# Refining a minibinder against a rhodanese domain-containing protein

The target is a rhodanese domain-containing protein from Pseudomonadota.

Target sequence: MKLIKWLFVLGTLAVLPTVGQAQNKSEAQTEVACGTIDMLGLEALINSKAPFVLIDARTDKYFDGTLIAGAKRLSVESSQADVEKLLPSKDALIVVYCAGVGCPASKMMAGRLIKEGYKNVIDYHHGIREWKANNKPIEKL

Starting binder: QKFYFEKGGRRREIRSPREIERELDVEDGDDVTVTINGETMRFENITRQALLKVLYNIAKQLLQ

Here is the predicted structure of the unmutated complex.
Amino acid sequence: MKLIKWLFVLGTLAVLPTVGQAQNKSEAQTEVACGTIDMLGLEALINSKAPFVLIDARTDKYFDGTLIAGAKRLSVESSQADVEKLLPSKDALIVVYCAGVGCPASKMMAGRLIKEGYKNVIDYHHGIREWKANNKPIEKL
Amino acid sequence: QKFYFEKGGRRREIRSPREIERELDVEDGDDVTVTINGETMRFENITRQALLKVLYNIAKQLLQ
């Protein structure tokens, strides 16, 4: 039943050239699909000792050797295998951040994770720049 | 420990983690604030599922 409906839809869309170009555009535009948490909310979550995964979404080009304390690195350039190794459960609570307000990487990574079936993804939009400016705990690699 | 939830100008005290799962009036895309001992946290354009997960985890540590 679902496979037959999928085939009908695919047959129709094959003429529409939702070809790689349109699909690539859709993936890039998913960066705005998730909600946000502010600095005090993230700090409260960390201090609660509740289980969650904190992700620095900066690519290697923009990474400066510092992390919000407890964060792991994962970006839109990461392989699916690396994503699944760090995030084996689709029900995990996940907070993603990048450098700050002008950095799209966290929303893009959040959008990728949502598309891949992760249900609880949140963006810390003001990122590590705000975290450092307020003297919150960091780790140096 | 005082844990307050606010949406649309309405404030409510949360006394147990169970109230988060059963009683919070939250819909996808809501903007909400939470106050714990005078410190205010903001959540914007968040899904109900993600927000309840965050709040439940925090409340479970603080209200037990």

All structures and binding effects here are computed estimates that still need testing at the bench.

## 1. Glu23→Asn, Gln49→Arg

Binder Glu23, in helix 1, makes no steady target contact, while Gln49, in helix 2, grazes target Lys119 and Asn120. Relative to the starting binder, the pair is predicted to benefit binding and becomes the current lead.

Asn23 also lacks steady contacts, but Arg49 forms a salt bridge with target Asp91 and rests against Lys119. The bridge may outweigh repulsion from that lysine.

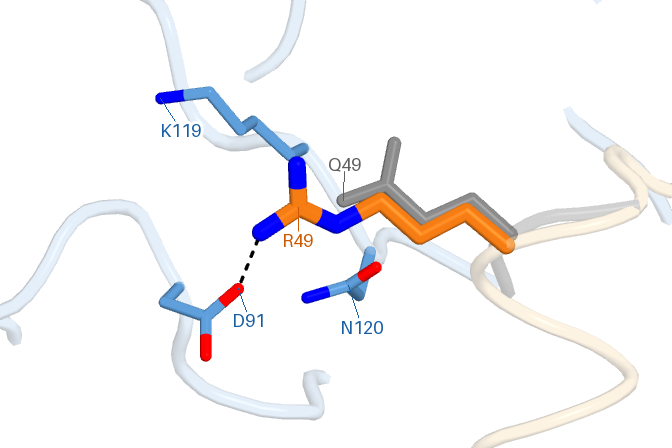
Gln49→Arg (old side chain gray, new orange) with target Asp91, Lys119 and Asn120 (blue). Each close-up shows one of several predicted models, with close polar atoms joined by dashes; a bond that most other predictions lack is treated as absent in the text.

## 2. Phe43→Val, Arg49→Gln

Binder Phe43, in strand 4, lies against target Ile37, and Arg49 pairs with target Asp91. Per the model, these changes probably impair recognition severely, so both are dropped.

Val43 hardly reaches Ile37, and Gln49 meets target Asn120 without a salt bridge. Lost hydrophobic contact and lost charge pairing could both contribute.

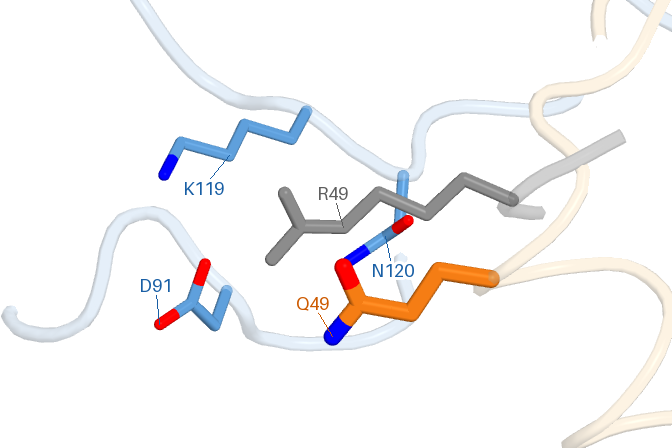
Arg49→Gln with target Asp91, Lys119 and Asn120.

## 3. Glu44→Lys, Lys53→Met

Binder Glu44 shares a backbone hydrogen bond with target Thr36. Binder Lys53 touches target Leu93 and Asn120 and holds Asp91 by a salt bridge and a hydrogen bond. The computed call on binding is favorable, and this mutant becomes the current lead.

Lys44 keeps the backbone bond. Met53 gives up Asp91 but retains its other neighbors, and its nonpolar chain may suit Leu93 better. Neither change is tested alone.

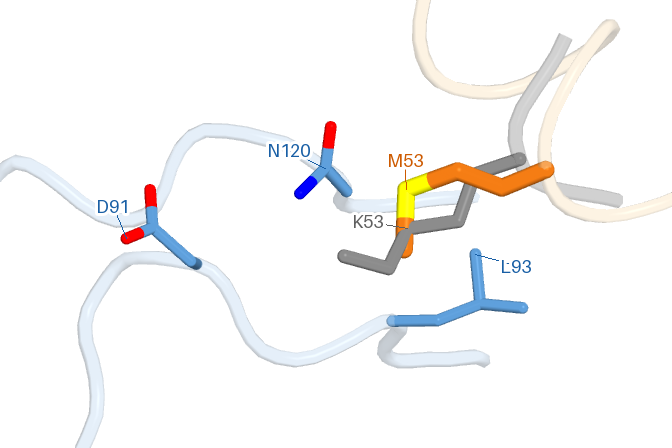
Lys53→Met with target Asp91, Leu93 and Asn120.

## 4. Val54→Thr, Asn57→Arg

In helix 2, binder Val54 contacts target Leu45 and Leu93, and Asn57 contacts target Ala50. The mutant's predicted affinity trails that of the current lead, which stays.

Arg57 reaches across target Leu45, Ala50 and Leu93 and hydrogen-bonds to the Pro51 backbone, but Thr54 only skims the leucines. In this pose, looser packing may cost more than arginine adds.

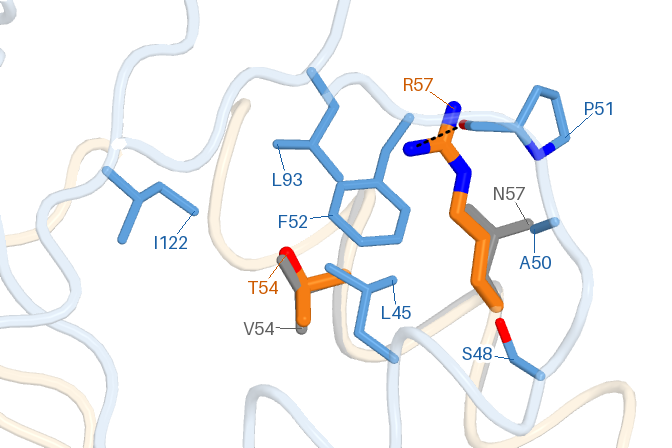
Asn57→Arg and Val54→Thr with target Leu45, Ala50, Pro51, Leu93 and neighbors.

## 5. Ile46→Val, Ile58→Val

Binder Ile46 sits against target Ile122, and Ile58 against target Ala44 and Leu45. Shortening both is predicted to be detrimental to binding, so the isoleucines stay.

Val46 contacts target Gly35 instead, and Val58 keeps only Ala44. Each valine, one carbon smaller, seems to fall short of a large hydrophobic partner.

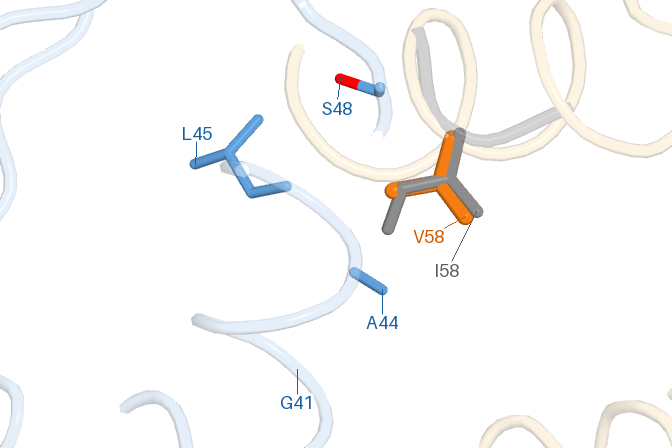
Ile58→Val with target Gly41, Ala44, Leu45 and Ser48.

## 6. Met41→His, Asn45→Glu, Val54→Ala

Binder Met41 covers target Leu40, Gly41 and Ala44, Asn45 pairs backbones with target Gly35, and Val54 meets target Leu45 and Leu93. Per the model, the trio probably impairs recognition greatly, and it is discarded.

No reliable bound arrangement emerges. Removing nonpolar surface at two sites is a possible cause, but there are no contacts to confirm it.

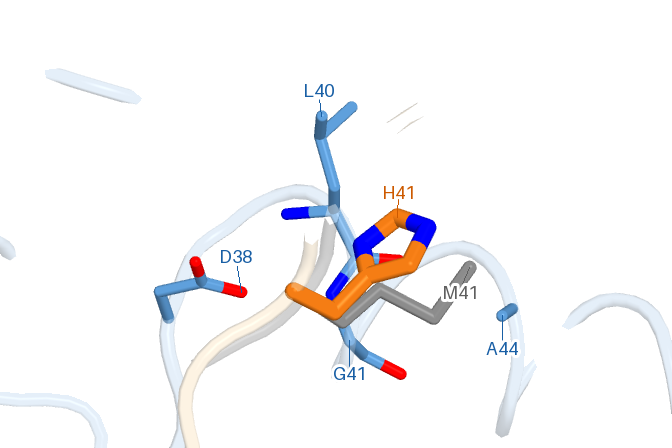
Met41→His, laid onto the current lead's pose, with target Asp38, Leu40, Gly41 and Ala44.

## 7. Arg49→Thr, Leu52→Ser, Met53→Leu

Binder Arg49 bonds with target Asp91 and Asn120, Met53 touches target Leu93 and Asn120, and Leu52 has no steady target partner. The computed call is unfavorable, and the current lead stands.

Leu53 keeps methionine's partners and Ser52 gains none, while Thr49 merely brushes Asn120. Losing arginine's reach is one plausible cost; serine and threonine may also destabilize the helix.

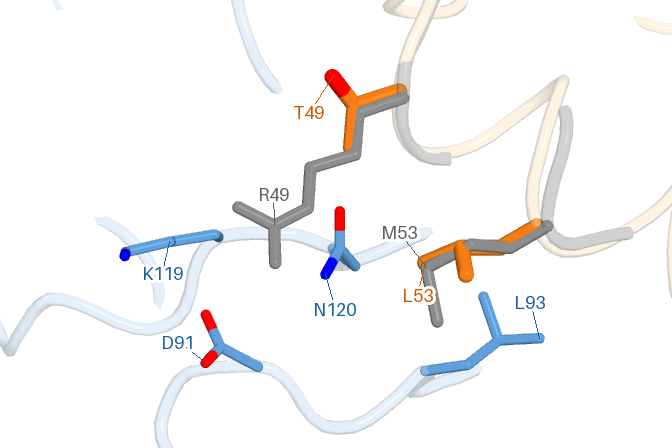
Met53→Leu and Arg49→Thr with target Asp91, Leu93, Lys119 and Asn120.

## 8. Arg42→Gln, Phe43→Ile, Lys44→Gln

Binder Arg42 and Lys44 pair backbones with target Asp38 and Thr36, flanking Phe43 on target Ile37. Modelled affinity falls far behind that of the current lead, so nothing is kept.

The strand slips: Gln42 now pairs with Thr36, Ile43 leaves Ile37, and binder Asn45 loses target Gly35. Phenylalanine may help hold the strand in register.

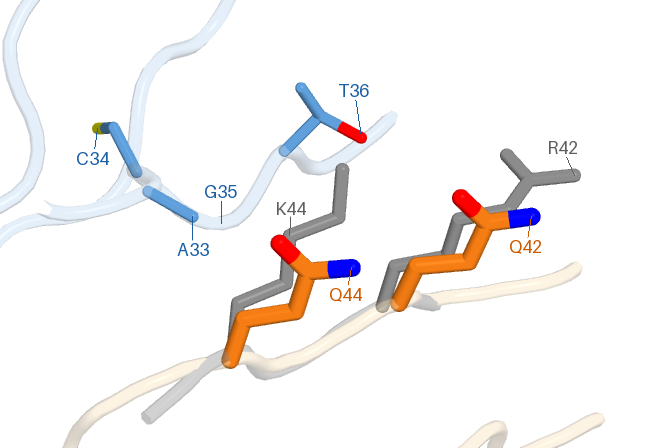
Arg42→Gln and Lys44→Gln, old binder laid onto the new pose, with target Ala33, Cys34, Gly35 and Thr36.

## 9. Phe43→Thr, Met53→Ser, Ile58→Trp

Binder Phe43, Met53 and Ile58 have hydrophobic partners in target Ile37, Leu93 and Leu45, respectively. These changes are expected to harm binding greatly and are set aside.

Trp58 reaches Ile37 and hydrogen-bonds to the target's Gly41 backbone, but Thr43 and Ser53 scarcely meet their partners. Added bulk apparently cannot compensate for two small polar replacements.

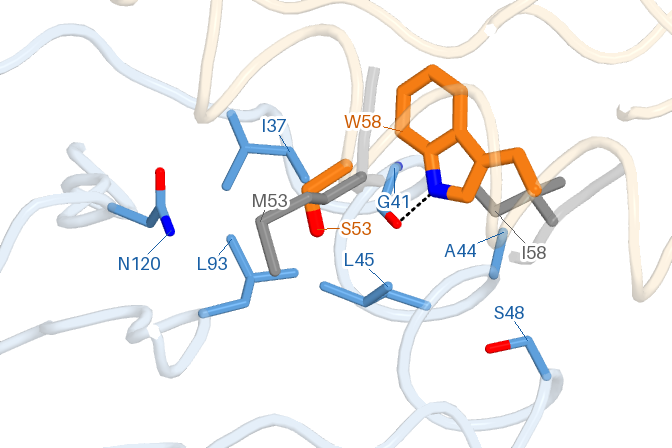
Ile58→Trp and Met53→Ser with target Ile37, Gly41, Ala44, Leu45, Leu93 and neighbors.

## 10. Lys44→Tyr, Ala50→Leu

Binder Lys44 pairs with the target's Thr36 backbone, and binder Ala50 nestles against target Asn120 and Ile122. Per the model, recognition probably suffers severely, and the current lead stays.

Both new residues keep those contacts, but binder Arg49 loses its salt bridge. Leucine may crowd a tight site and displace its neighbor.

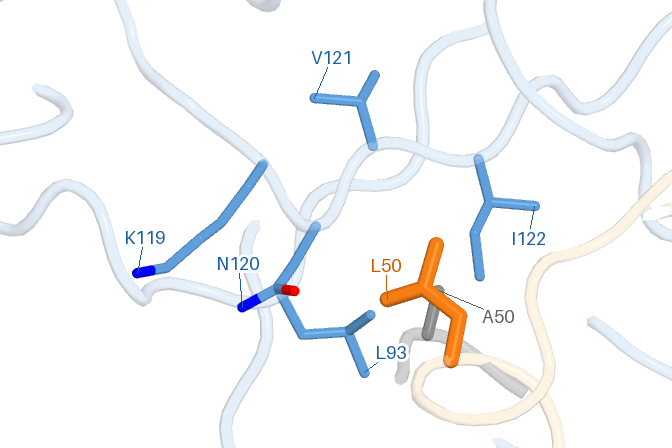
Ala50→Leu with target Leu93, Lys119, Asn120, Val121 and Ile122.

## 11. Glu39→Thr, Met53→His

Binder Glu39 grazes target Leu40, while Met53 lies on target Leu93 and Asn120. The computed call is strongly unfavorable, so neither change is kept.

Thr39 remains peripheral. His53 loses Leu93, suggesting that a rigid polar ring substitutes poorly for a flexible nonpolar chain.

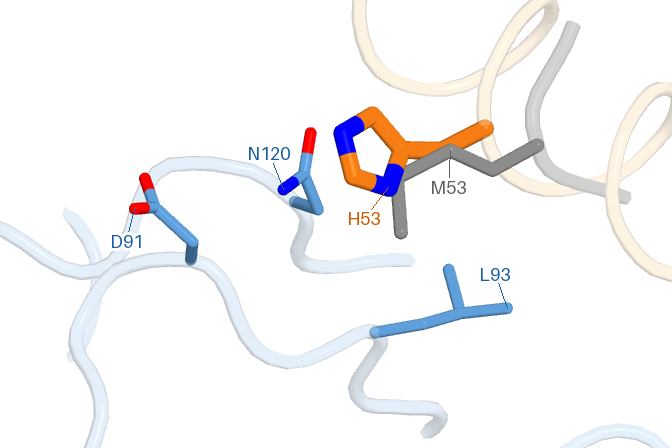
Met53→His with target Asp91, Leu93 and Asn120.

## 12. Glu39→Tyr, Asn57→Arg

Binder Glu39 just reaches target Leu40, and Asn57 touches target Ala50. Predicted affinity trails that of the current lead, which is retained.

Tyr39 gains nothing, Arg57 repeats its contacts from mutant 4, and binder Met41 loses target Ala44. That loss may matter, though the contacts offer no clear explanation.

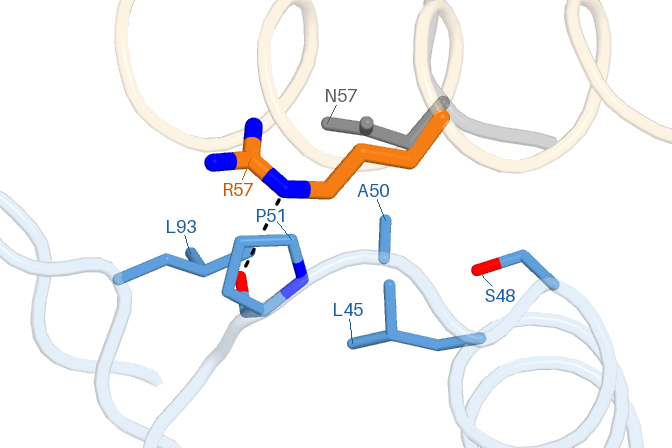
Asn57→Arg with target Leu45, Ser48, Ala50, Pro51 and Leu93.

## 13. Met41→Phe, Val54→Ile

Binder Met41 rests on the target helix at Leu40, Gly41 and Ala44, and Val54 on target Leu45 and Leu93. Enlarging both is predicted to be highly detrimental to binding, and the mutant is dropped.

Both keep their partners, but binder Arg49, Ala50 and Met53 lose contacts with target Asn120 or Ile122. The extra bulk may nudge helix 2 out of place.

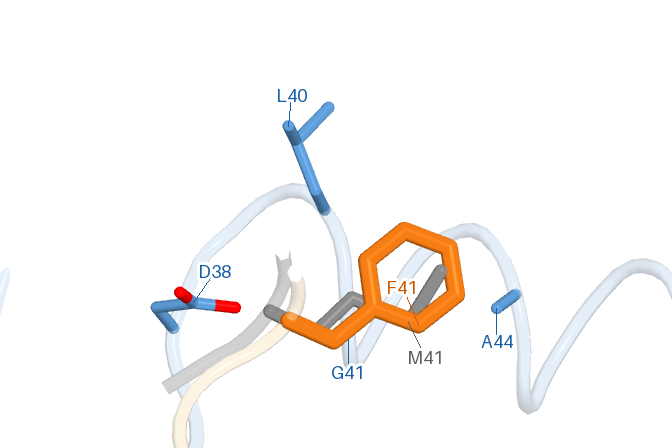
Met41→Phe with target Asp38, Leu40, Gly41 and Ala44.

## 14. Arg49→Phe, Ile58→Asp

Binder Arg49 engages target Asp91 and Asn120, and Ile58 covers target Ala44 and Leu45. Per the model, the pair probably impairs recognition drastically, so the current lead stands.

The binder cannot be placed with confidence. Burying aspartate against nonpolar residues would likely be costly, and phenylalanine cannot replace arginine's polar bonds.

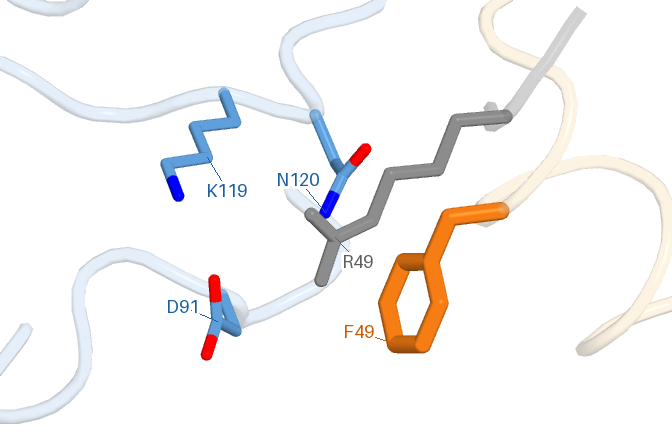
Arg49→Phe with target Asp91, Lys119 and Asn120.

## 15. Phe43→Arg, Arg49→Lys, Asn57→Asp

Binder Phe43, Arg49 and Asn57 contact target Ile37, Asp91 and Ala50, respectively. The computed verdict is strongly unfavorable, and all three changes are discarded.

The bound geometry is too uncertain to read. Lys49 conserves charge, so the new charges at binder positions 43 and 57, beside nonpolar surface, are likelier causes.

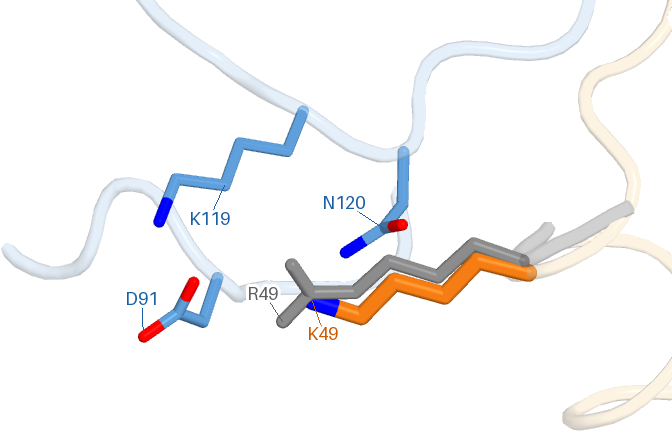
Arg49→Lys, laid onto the current lead's pose, with target Asp91, Lys119 and Asn120.

## 16. Phe5→Tyr, Val54→Thr, Asn57→Arg

Binder Phe5, in strand 1, has no steady target contact. Val54 meets target Leu45 and Leu93, and Asn57 meets target Ala50. Predicted affinity exceeds that of the current lead, and all three changes carry forward.

Thr54 holds Leu93, while Arg57 hydrogen-bonds to the backbones of target Pro51 and Asp91. Only Phe5→Tyr separates this design from mutant 4, so it makes the difference in this combination. Tyr5 also lacks steady target contacts, so it presumably acts indirectly, perhaps through the binder's fold.

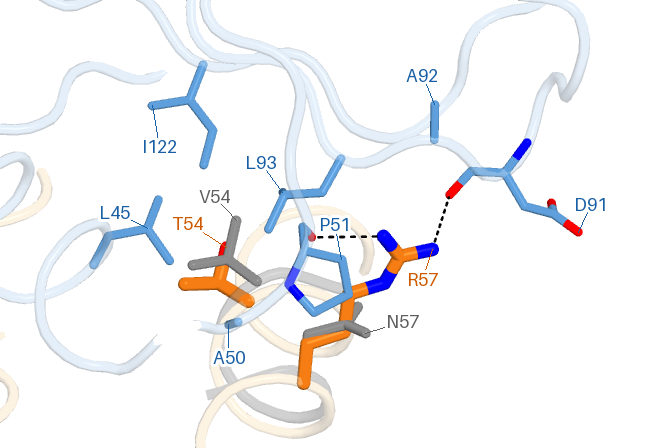
Asn57→Arg and Val54→Thr, old binder laid onto the new pose, with target Leu45, Pro51, Asp91, Leu93 and neighbors.

## 17. Met41→Phe, Arg57→His

Binder Met41 now touches target Gly41, Ala44 and Leu45, while Arg57 bonds to target Pro51 and Asp91. The pair is expected to damage binding severely and is not kept.

Phe41 trades Leu45 for target Leu40, and His57 makes neither hydrogen bond. Histidine is probably too short, and phenylalanine may again fit poorly against the target helix.

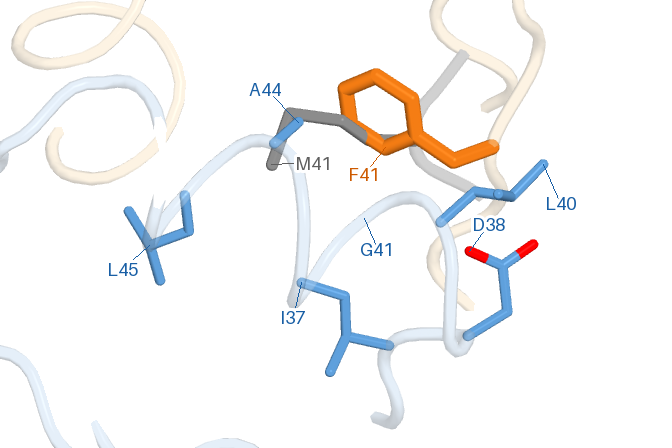
Met41→Phe with target Ile37, Asp38, Leu40, Gly41, Ala44 and Leu45.

## 18. Arg49→Thr, Met53→Leu, Arg57→His

Binder Arg49 leans on target Lys119, Met53 on target Leu93 and Asn120, and Arg57 bonds to target Pro51 and Asp91. Per the model, the trio probably impairs recognition, so the current lead remains.

Leu53 preserves its contacts, but Thr49 only grazes Asn120, and His57 touches target Ala50 and Pro51 without hydrogen bonds. Shortening both arginines may explain the decline.

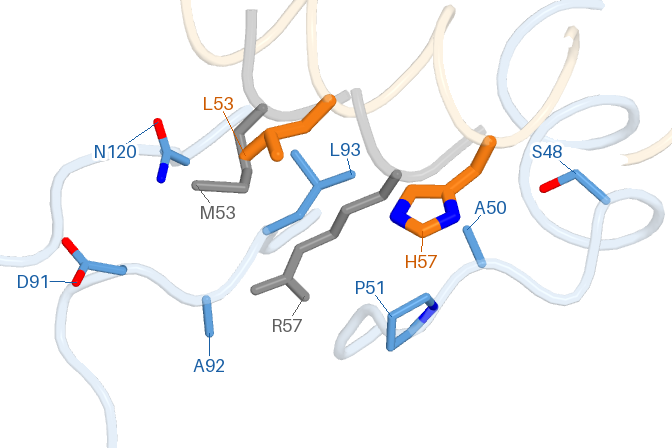
Arg57→His and Met53→Leu with target Ala50, Pro51, Asp91, Leu93, Asn120 and neighbors.

## What the target wants from a binder

Mutant 16 is the best design, predicted to bind far better than the start. It carries Phe5→Tyr, Glu23→Asn, Glu44→Lys, Gln49→Arg, Lys53→Met, Val54→Thr and Asn57→Arg.

Final binder: QKFYYEKGGRRREIRSPREIERNLDVEDGDDVTVTINGETMRFKNITRRALLMTLYRIAKQLLQ

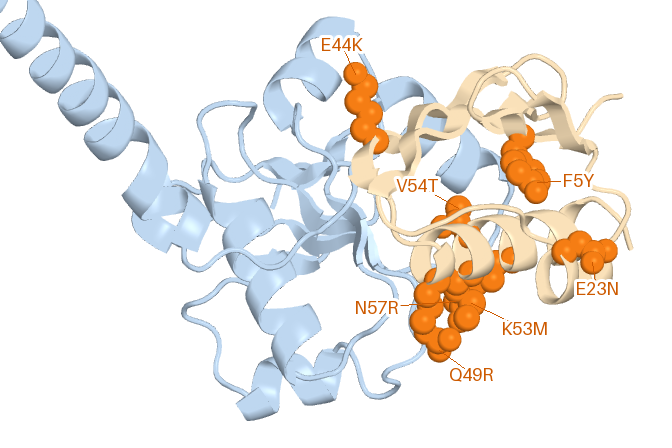
The final complex, target pale blue and binder pale orange, with changed side chains as orange spheres.

The predictions favor a binder strand whose backbone at positions 42, 44 and 45 pairs with target Asp38, Thr36 and Gly35. Around it, they favor closely fitted hydrophobic side chains: flexible Met41 and branched Ile58 against the target helix, aromatic Phe43 on target Ile37, Ile46 and small Ala50 on target Ile122, and Met53 on target Leu93.

Long arginines at binder positions 49 and 57 are favored beside the target's loops, with caveats. The Arg49 salt bridge is absent from the final model, and Arg57 with Thr54 comes out ahead only alongside Tyr5.

Because the changes come in groups, individual blame is tentative. Still, the predictions argue against replacing binder Phe43, shortening Ile46 and Ile58 together, enlarging Ala50, placing rings at positions 41 or 53, and putting charges at positions 43 or 58.